User: The target is the cadherin domain of human Protocadherin-16: PLNLLSTSVAENQPPGTLVTTLHAIDGDAGAFGRLRYSLLEAGPGPEGREAFALNSSTGELRARVPFDYEHTESFRLLVGAADAGNLSASVTVSVLVTGEDEYDPVF
The starting antibody Fv, numbered sequentially along each chain, is: VH: QVQLVQSGAEVKKPGSSVKVSCKASGGTFNRYNYHWVRQAPGQGLEWMGIIFPLFRTTYYNQRFKGRVTITADESTSTAYMELSSLRSEDTAVYYCARDFGLDSQSHAMDVWGQGTLVTVSS VL: DIVMTQTPLSLSVTPGQPASISCRSSQSLDIDEDNAALHWYLQKPGQSPQLLIYEASNRFSGVPDRFSGSGSGTDFTLKISRVEAEDVGVYYCMQSFHAPFTFGQGTKLEIK

This is the structural model for those sequences.
Amino acid sequence: PLNLLSTSVAENQPPGTLVTTLHAIDGDAGAFGRLRYSLLEAGPGPEGREAFALNSSTGELRARVPFDYEHTESFRLLVGAADAGNLSASVTVSVLVTGEDEYDPVF
Amino acid sequence: QVQLVQSGAEVKKPGSSVKVSCKASGGTFNRYNYHWVRQAPGQGLEWMGIIFPLFRTTYYNQRFKGRVTITADESTSTAYMELSSLRSEDTAVYYCARDFGLDSQSHAMDVWGQGTLVTVSS
Amino acid sequence: DIVMTQTPLSLSVTPGQPASISCRSSQSLDIDEDNAALHWYLQKPGQSPQLLIYEASNRFSGVPDRFSGSGSGTDFTLKISRVEAEDVGVYYCMQSFHAPFTFGQGTKLEIK
Repeated sequence: PLNLLSTSVAENQPPGTLVTTLHAIDGDAGAFGRLRYSLLEAGPGPEGREAFALNSSTGELRARVPFDYEHTESFRLLVGAADAGNLSASVTVSVLVTGEDEYDPVF
Repeated sequence: QVQLVQSGAEVKKPGSSVKVSCKASGGTFNRYNYHWVRQAPGQGLEWMGIIFPLFRTTYYNQRFKGRVTITADESTSTAYMELSSLRSEDTAVYYCARDFGLDSQSHAMDVWGQGTLVTVSS
Repeated sequence: DIVMTQTPLSLSVTPGQPASISCRSSQSLDIDEDNAALHWYLQKPGQSPQLLIYEASNRFSGVPDRFSGSGSGTDFTLKISRVEAEDVGVYYCMQSFHAPFTFGQGTKLEIK
């Protein structure tokens, strides 16, 4: 997909930790349709879908489990935003799991 | 038929450790998450922690200050809770409980073990 | 930690009469607009807790329809439309929105 967002969550965070809040852009200024977010795909395997909760109204993406950097380094999620059940947009979200004391990212 | 069967009652001395087992039957072990909850005599319920077998992670209630270790063995479909440095205040019934896991986004505990009484006395 | 407060802590009810138990949280438990991470358990005398209601309003399998749950945000209610002798025990609310997961203090229901 053309839209890709990157975000991160530190390992060992409590179940329920906020990862990010997603915002769909309304193409009509001043119009406020009721958009609902949904998690269309999540990987790898069942681990991806089990790992996150997405608030369909607010776009808040929360970790459902604490992560272990050495077990899973990242997740890839496809998130859709729909108006009245018609898909309006989608974005791929890359969620990186970071080490608890990680503070010197170098290429 | 889904069941959680716990190990039997134990009497322990202060300063020792206890390890309680919780054998799951009637489902795929890694599909679910397992909680430990304790109840001191005449008191309410206190959440101790959770293990996520699929992710190989755990999360502990910090009130136990690293005295709790929760583990699981998929090959035997058994979860374990070990509480170390026991004190008289740790006398309680210890429950294991399964949540909905992959069947729901909530961590509601739909299946509970029968409880294991741990008595800590000198 | 999210604090869960139940009221009343004790309830004495004539059989056949309704009962209502309140649970308030120190912050919103809403997962989305229709669901909250709030659950109700009953612990009958001498037994393990059992799930009654999950996600505020969903009745768990096998739970009689005289039990209902409602609420959102920080304010939740469990209602029993007609109390029966088998309903005696301690009722707990619990949040699973953010660990550590926490229970209310419990509400003891007795028959008078």

Reply: All structures and binding effects here come from computed models of the complex, not from measurements.

User: What is the effect of heavy Q105R on binding?

Reply: Unfavourable: predicted binding suffers greatly. In the starting design, our template, the backbone of heavy Q105 in CDR-H3 hydrogen-bonds to target R64. With arginine there is no reliable pose, perhaps because a positive charge is unwelcome beside target R64.

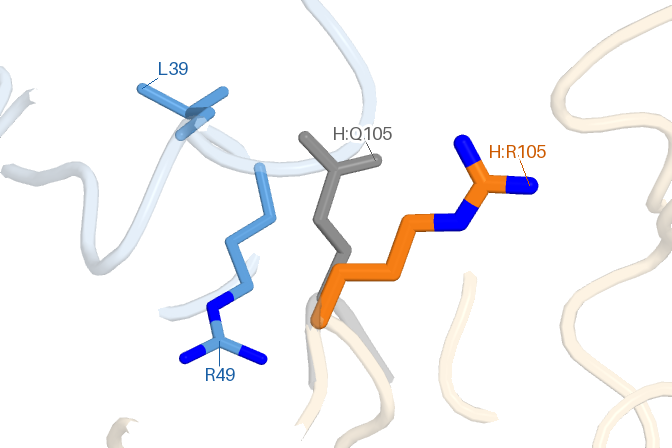
Heavy Q105R near target L39 and R49, with the old binder overlaid on the new pose, the old side chain gray, the new one orange and target residues blue. Dashes in these pictures mark polar contacts in a single prediction; some don't hold up in repeat predictions, and the text doesn't count them.

User: Does heavy Q105E make the binder stick better?

Reply: No, predicted binding stays roughly where it was. Glutamate keeps the backbone bond to target R64 but forms no salt bridge with it, while heavy R56 loses contact with target H71. The template stands.

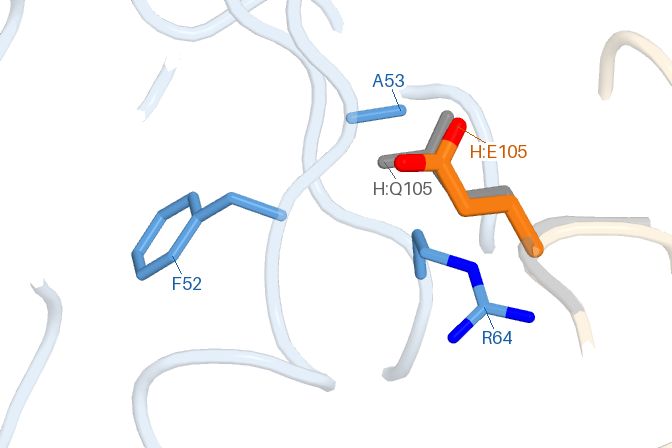
Heavy Q105E with target F52, A53 and R64.

User: Is heavy S104Q a neutral replacement?

Reply: No, it is predicted to be strongly detrimental. Heavy S104 only grazes target R64, and glutamine finds no stable partner. CDR-H2 also rearranges: heavy F55 leaves target E50 and A51 for H71, and heavy R56 trades target H71 for a salt bridge with D68. The longer side chain may shift the whole pose.

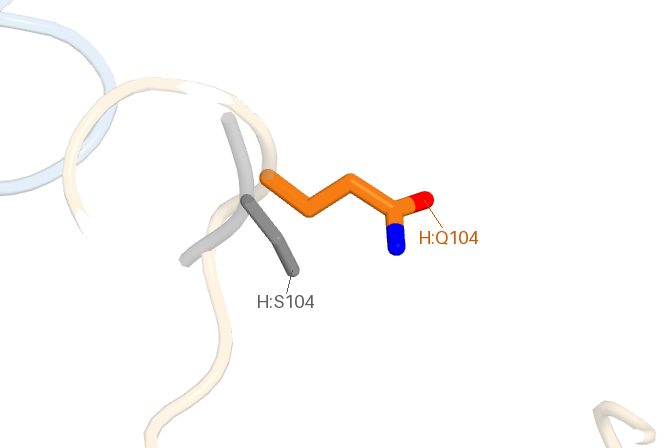
Heavy S104Q, with the old binder overlaid on the new pose and no target residue near enough to draw.

User: Is binding lost with heavy L54T?

Reply: No, it is preserved in the prediction. Like leucine, threonine at this CDR-H2 position rests against target E47, and it adds a backbone hydrogen bond to target H71. This and new contacts elsewhere bring no clear advantage, so the template keeps leucine.

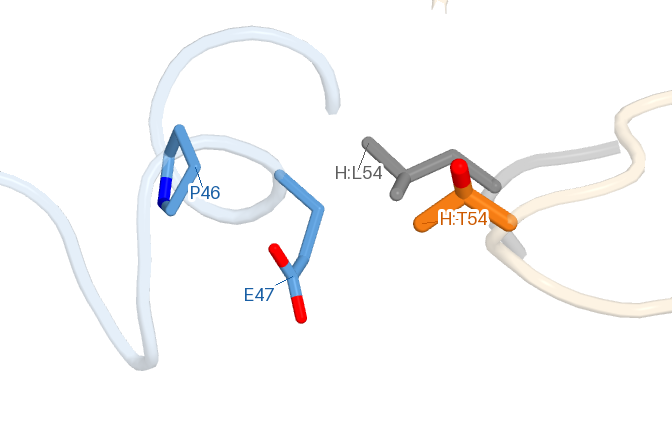
Heavy L54T with target P46 and E47.

User: Which binds more tightly, light A99P or the template?

Reply: The template, by a wide predicted margin. Light A99 in CDR-L3 sits against target P15, and their backbones share a hydrogen bond. Proline has no amide hydrogen to donate and merely brushes target P14 and P15, which probably explains the decline.

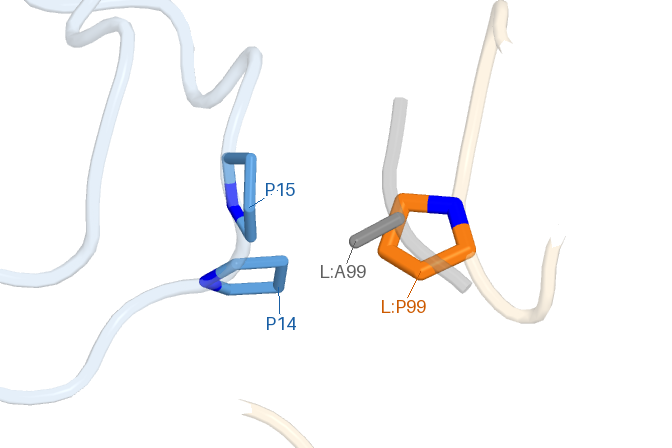
Light A99P with target P14 and P15.

User: How would you characterise the effect of heavy Q105F?

Reply: Neutral: modelled binding is essentially unaltered. The backbone bond to target R64 survives, and the ring lies against target R49 and R64. Heavy F55 and R56 lose touch with target E50 and H71 respectively, possibly offsetting that gain. Glutamine stays.

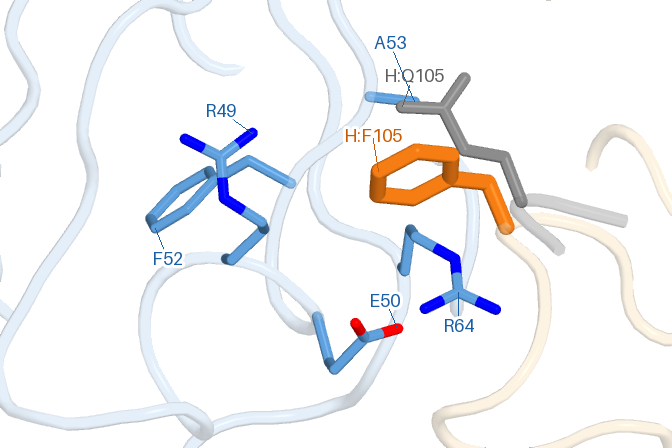
Heavy Q105F with target R49, E50, F52, A53 and R64.

User: Does heavy G101W improve the hold on the target?

Reply: No, it makes predicted binding much worse. Heavy G101 in CDR-H3 lies just within reach of target E50 and R64, and with tryptophan the complex has no dependable arrangement. The loop may need glycine's small size or its backbone freedom.

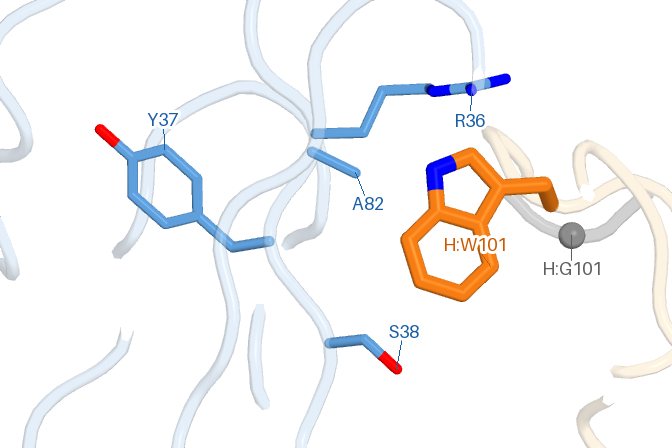
Heavy G101W near target R36, Y37, S38 and A82, with the old binder overlaid on the new pose.

User: Is light D30T neutral as far as binding goes?

Reply: Yes, it is predicted to be neutral. Either residue at this CDR-L1 position only skims target N55. Nearby, light D32 exchanges its contact with target N55 for hydrogen bonding to S56. The replacement is not kept.

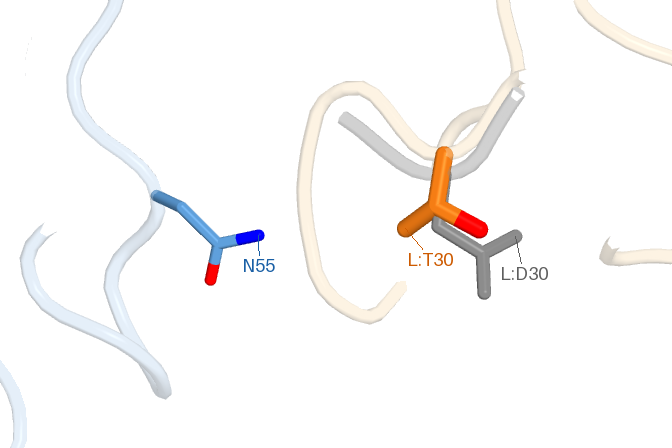
Light D30T with target N55.

User: Does heavy F55I cost any binding?

Reply: Yes, computed binding declines sharply. Heavy F55 nestles against target E47, E50, A51 and V65, whereas the isoleucine variant has no trustworthy pose. A smaller, branched side chain probably cannot cover the same surface as the flat ring.

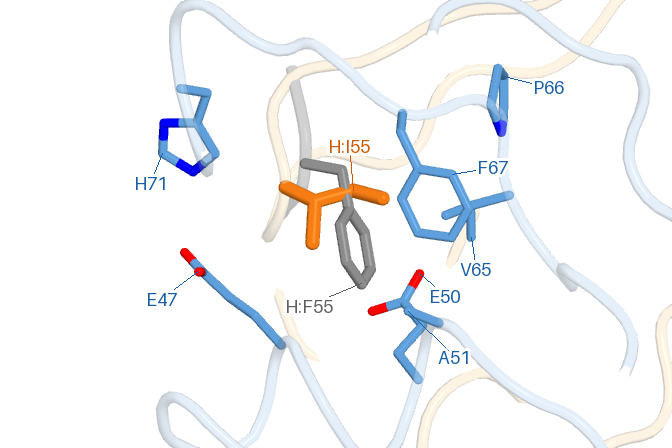
Heavy F55I with target residues including E47, E50, A51 and V65.

User: Compare heavy R56Q with the template: which binds more tightly?

Reply: The template is expected to, by far. Heavy R56 leans on target H71, and glutamine leaves the pose uncertain. That contact alone does not explain the drop, since it also disappears in neutral trials. The positive charge may suit a region containing target D68.

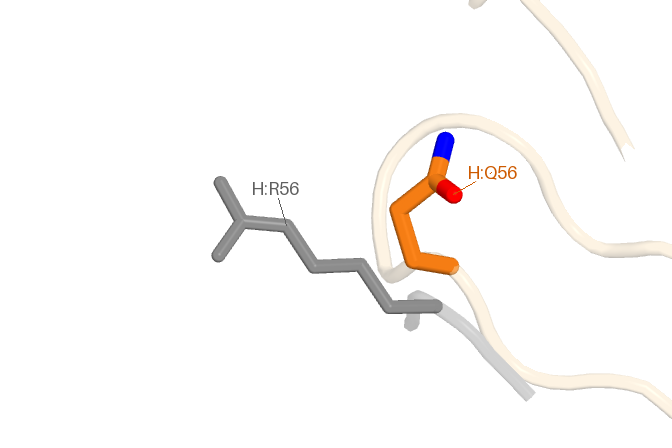
Heavy R56Q, with the old binder overlaid on the new pose and no target residue within drawing range.

User: What does heavy F52Y do to binding?

Reply: It is favourable: predicted binding improves. This CDR-H2 ring still meets target P15, V65 and P66, and the added hydroxyl hydrogen-bonds to the backbone of target R64. Heavy H107 loses its own bond to that backbone, while heavy Q105 gains one to the backbone of target F52. Adding a polar link without sacrificing packing plausibly helps. This becomes the template.

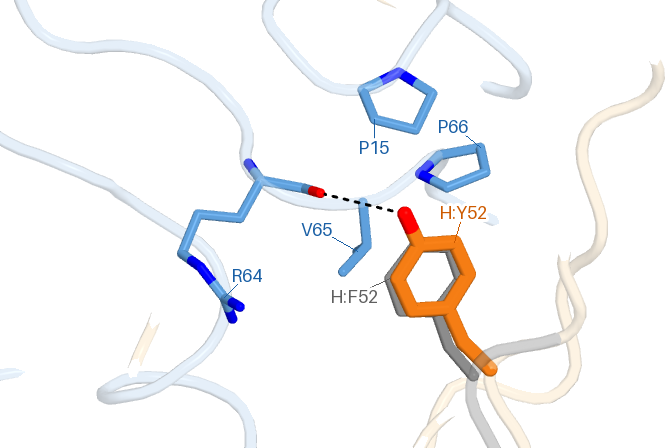
Heavy F52Y with target P15, R64, V65 and P66.

User: Does heavy H107F make this template stick better?

Reply: Yes, it improves modelled binding. Heavy H107 in CDR-H3 now makes only glancing contact with target R64, whereas phenylalanine presses against it. An aromatic face suits arginine's long chain and flat charged end, which may account for the gain. Heavy Y59 also reaches target P66, though heavy R56 and T57 lose some packing. The replacement is carried forward.

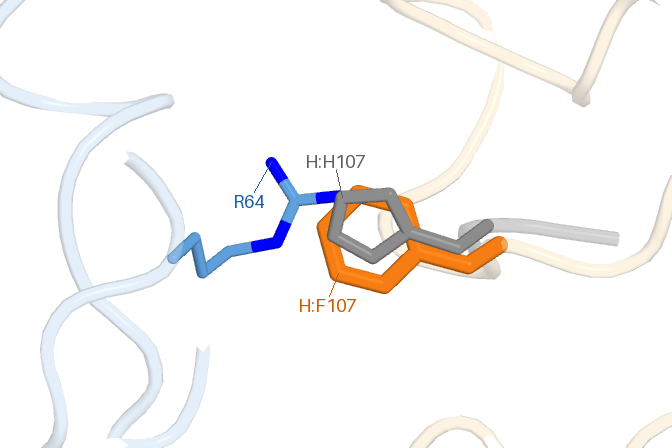
Heavy H107F with target R64.

User: On this template, is heavy Q105F a neutral change?

Reply: No, here it is predicted to be detrimental. The heavy Q105 side chain now hydrogen-bonds to the backbones of target R49 and F52. Phenylalanine still touches target R64 but gives up those bonds and the backbone bond to R64. The earlier trial was probably neutral because glutamine had less to lose then. The template stands.

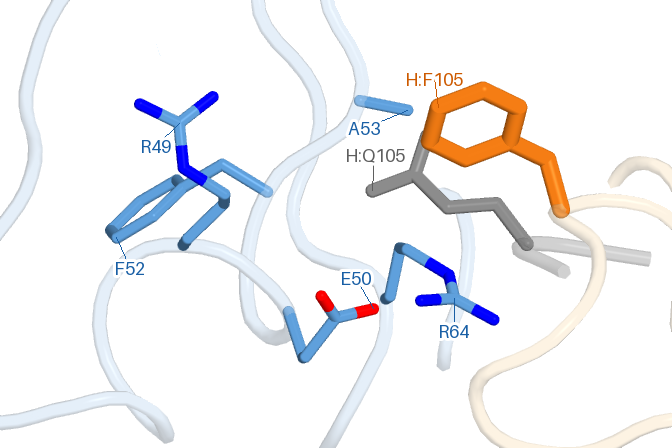
Heavy Q105F with target R49, E50, F52, A53 and R64.

User: Is binding lost with light A99G?

Reply: No, the prediction is a gain. Glycine gives up alanine's packing against target P15 but keeps the backbone hydrogen bond. Light F101 now meets target P15, and heavy T57 regains target F67 and D68, although heavy Y52 loses its contact with target P15 and its bond to R64. Removing the methyl may let the interface settle differently. This is the new template.

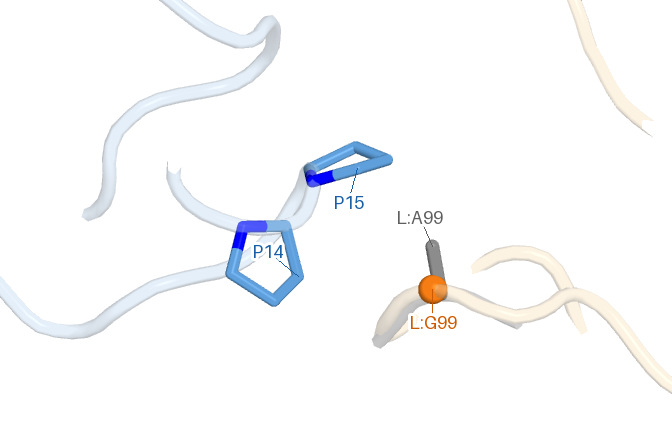
Light A99G with target P14 and P15.

User: Which holds the target more tightly, light H98L or the template?

Reply: Neither; they look equivalent in the prediction. Light H98 touches target P14 and G16, while leucine keeps only G16. Elsewhere, heavy R31 gains a salt bridge with target E50 as CDR-H2 sheds some packing, so the changes may cancel. Histidine stays.

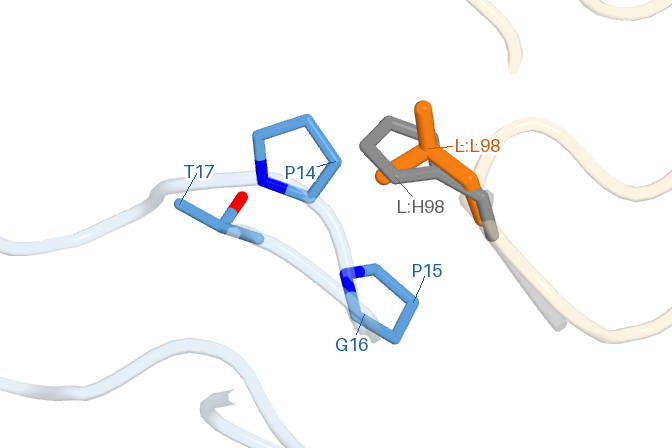
Light H98L with target P14, P15, G16 and T17.

User: Which design is best overall?

Reply: Heavy F52Y + heavy H107F + light A99G, which is predicted to bind far better than the start and has a confidently modelled interface: VH: QVQLVQSGAEVKKPGSSVKVSCKASGGTFNRYNYHWVRQAPGQGLEWMGIIYPLFRTTYYNQRFKGRVTITADESTSTAYMELSSLRSEDTAVYYCARDFGLDSQSFAMDVWGQGTLVTVSS VL: DIVMTQTPLSLSVTPGQPASISCRSSQSLDIDEDNAALHWYLQKPGQSPQLLIYEASNRFSGVPDRFSGSGSGTDFTLKISRVEAEDVGVYYCMQSFHGPFTFGQGTKLEIK

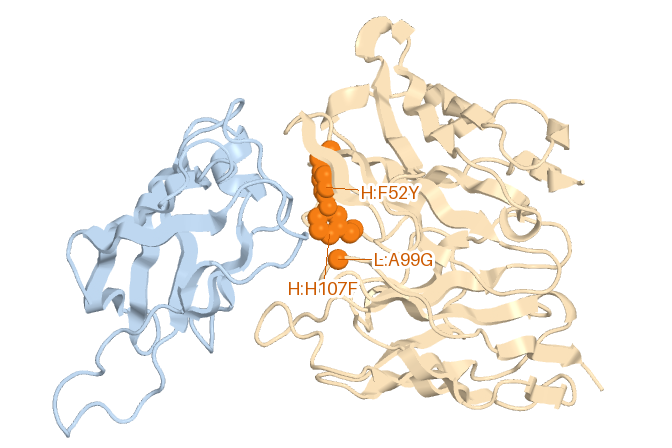
The whole final complex, with the target pale blue, the binder pale orange and the side chains that differ from the start as orange spheres.

User: What does this target want from a binder?

Reply: The predictions favour an aromatic CDR-H2 surface: heavy Y52 against target V65 and P66, heavy F55 across target E47, E50, A51 and V65, and heavy Y59 along target Q13 to P15. Arginine is preferred to glutamine at heavy 56, and heavy T57 bonds to the backbone of target P66.

Around target R64, they favour phenylalanine at heavy 107 and a hydrogen-bonding glutamine at heavy 105. At target P15, they favour glycine at light 99, with its backbone free to bond. Light E33 offers a negative charge to target R34 and R36, though it is untested, like heavy T57 and Y59.

Heavy 54, light 30 and light 98 tolerate the replacements tried. The predictions argue against bulk at heavy 101 or 104, arginine at heavy 105, loss of the ring at heavy 55, and proline at light 99.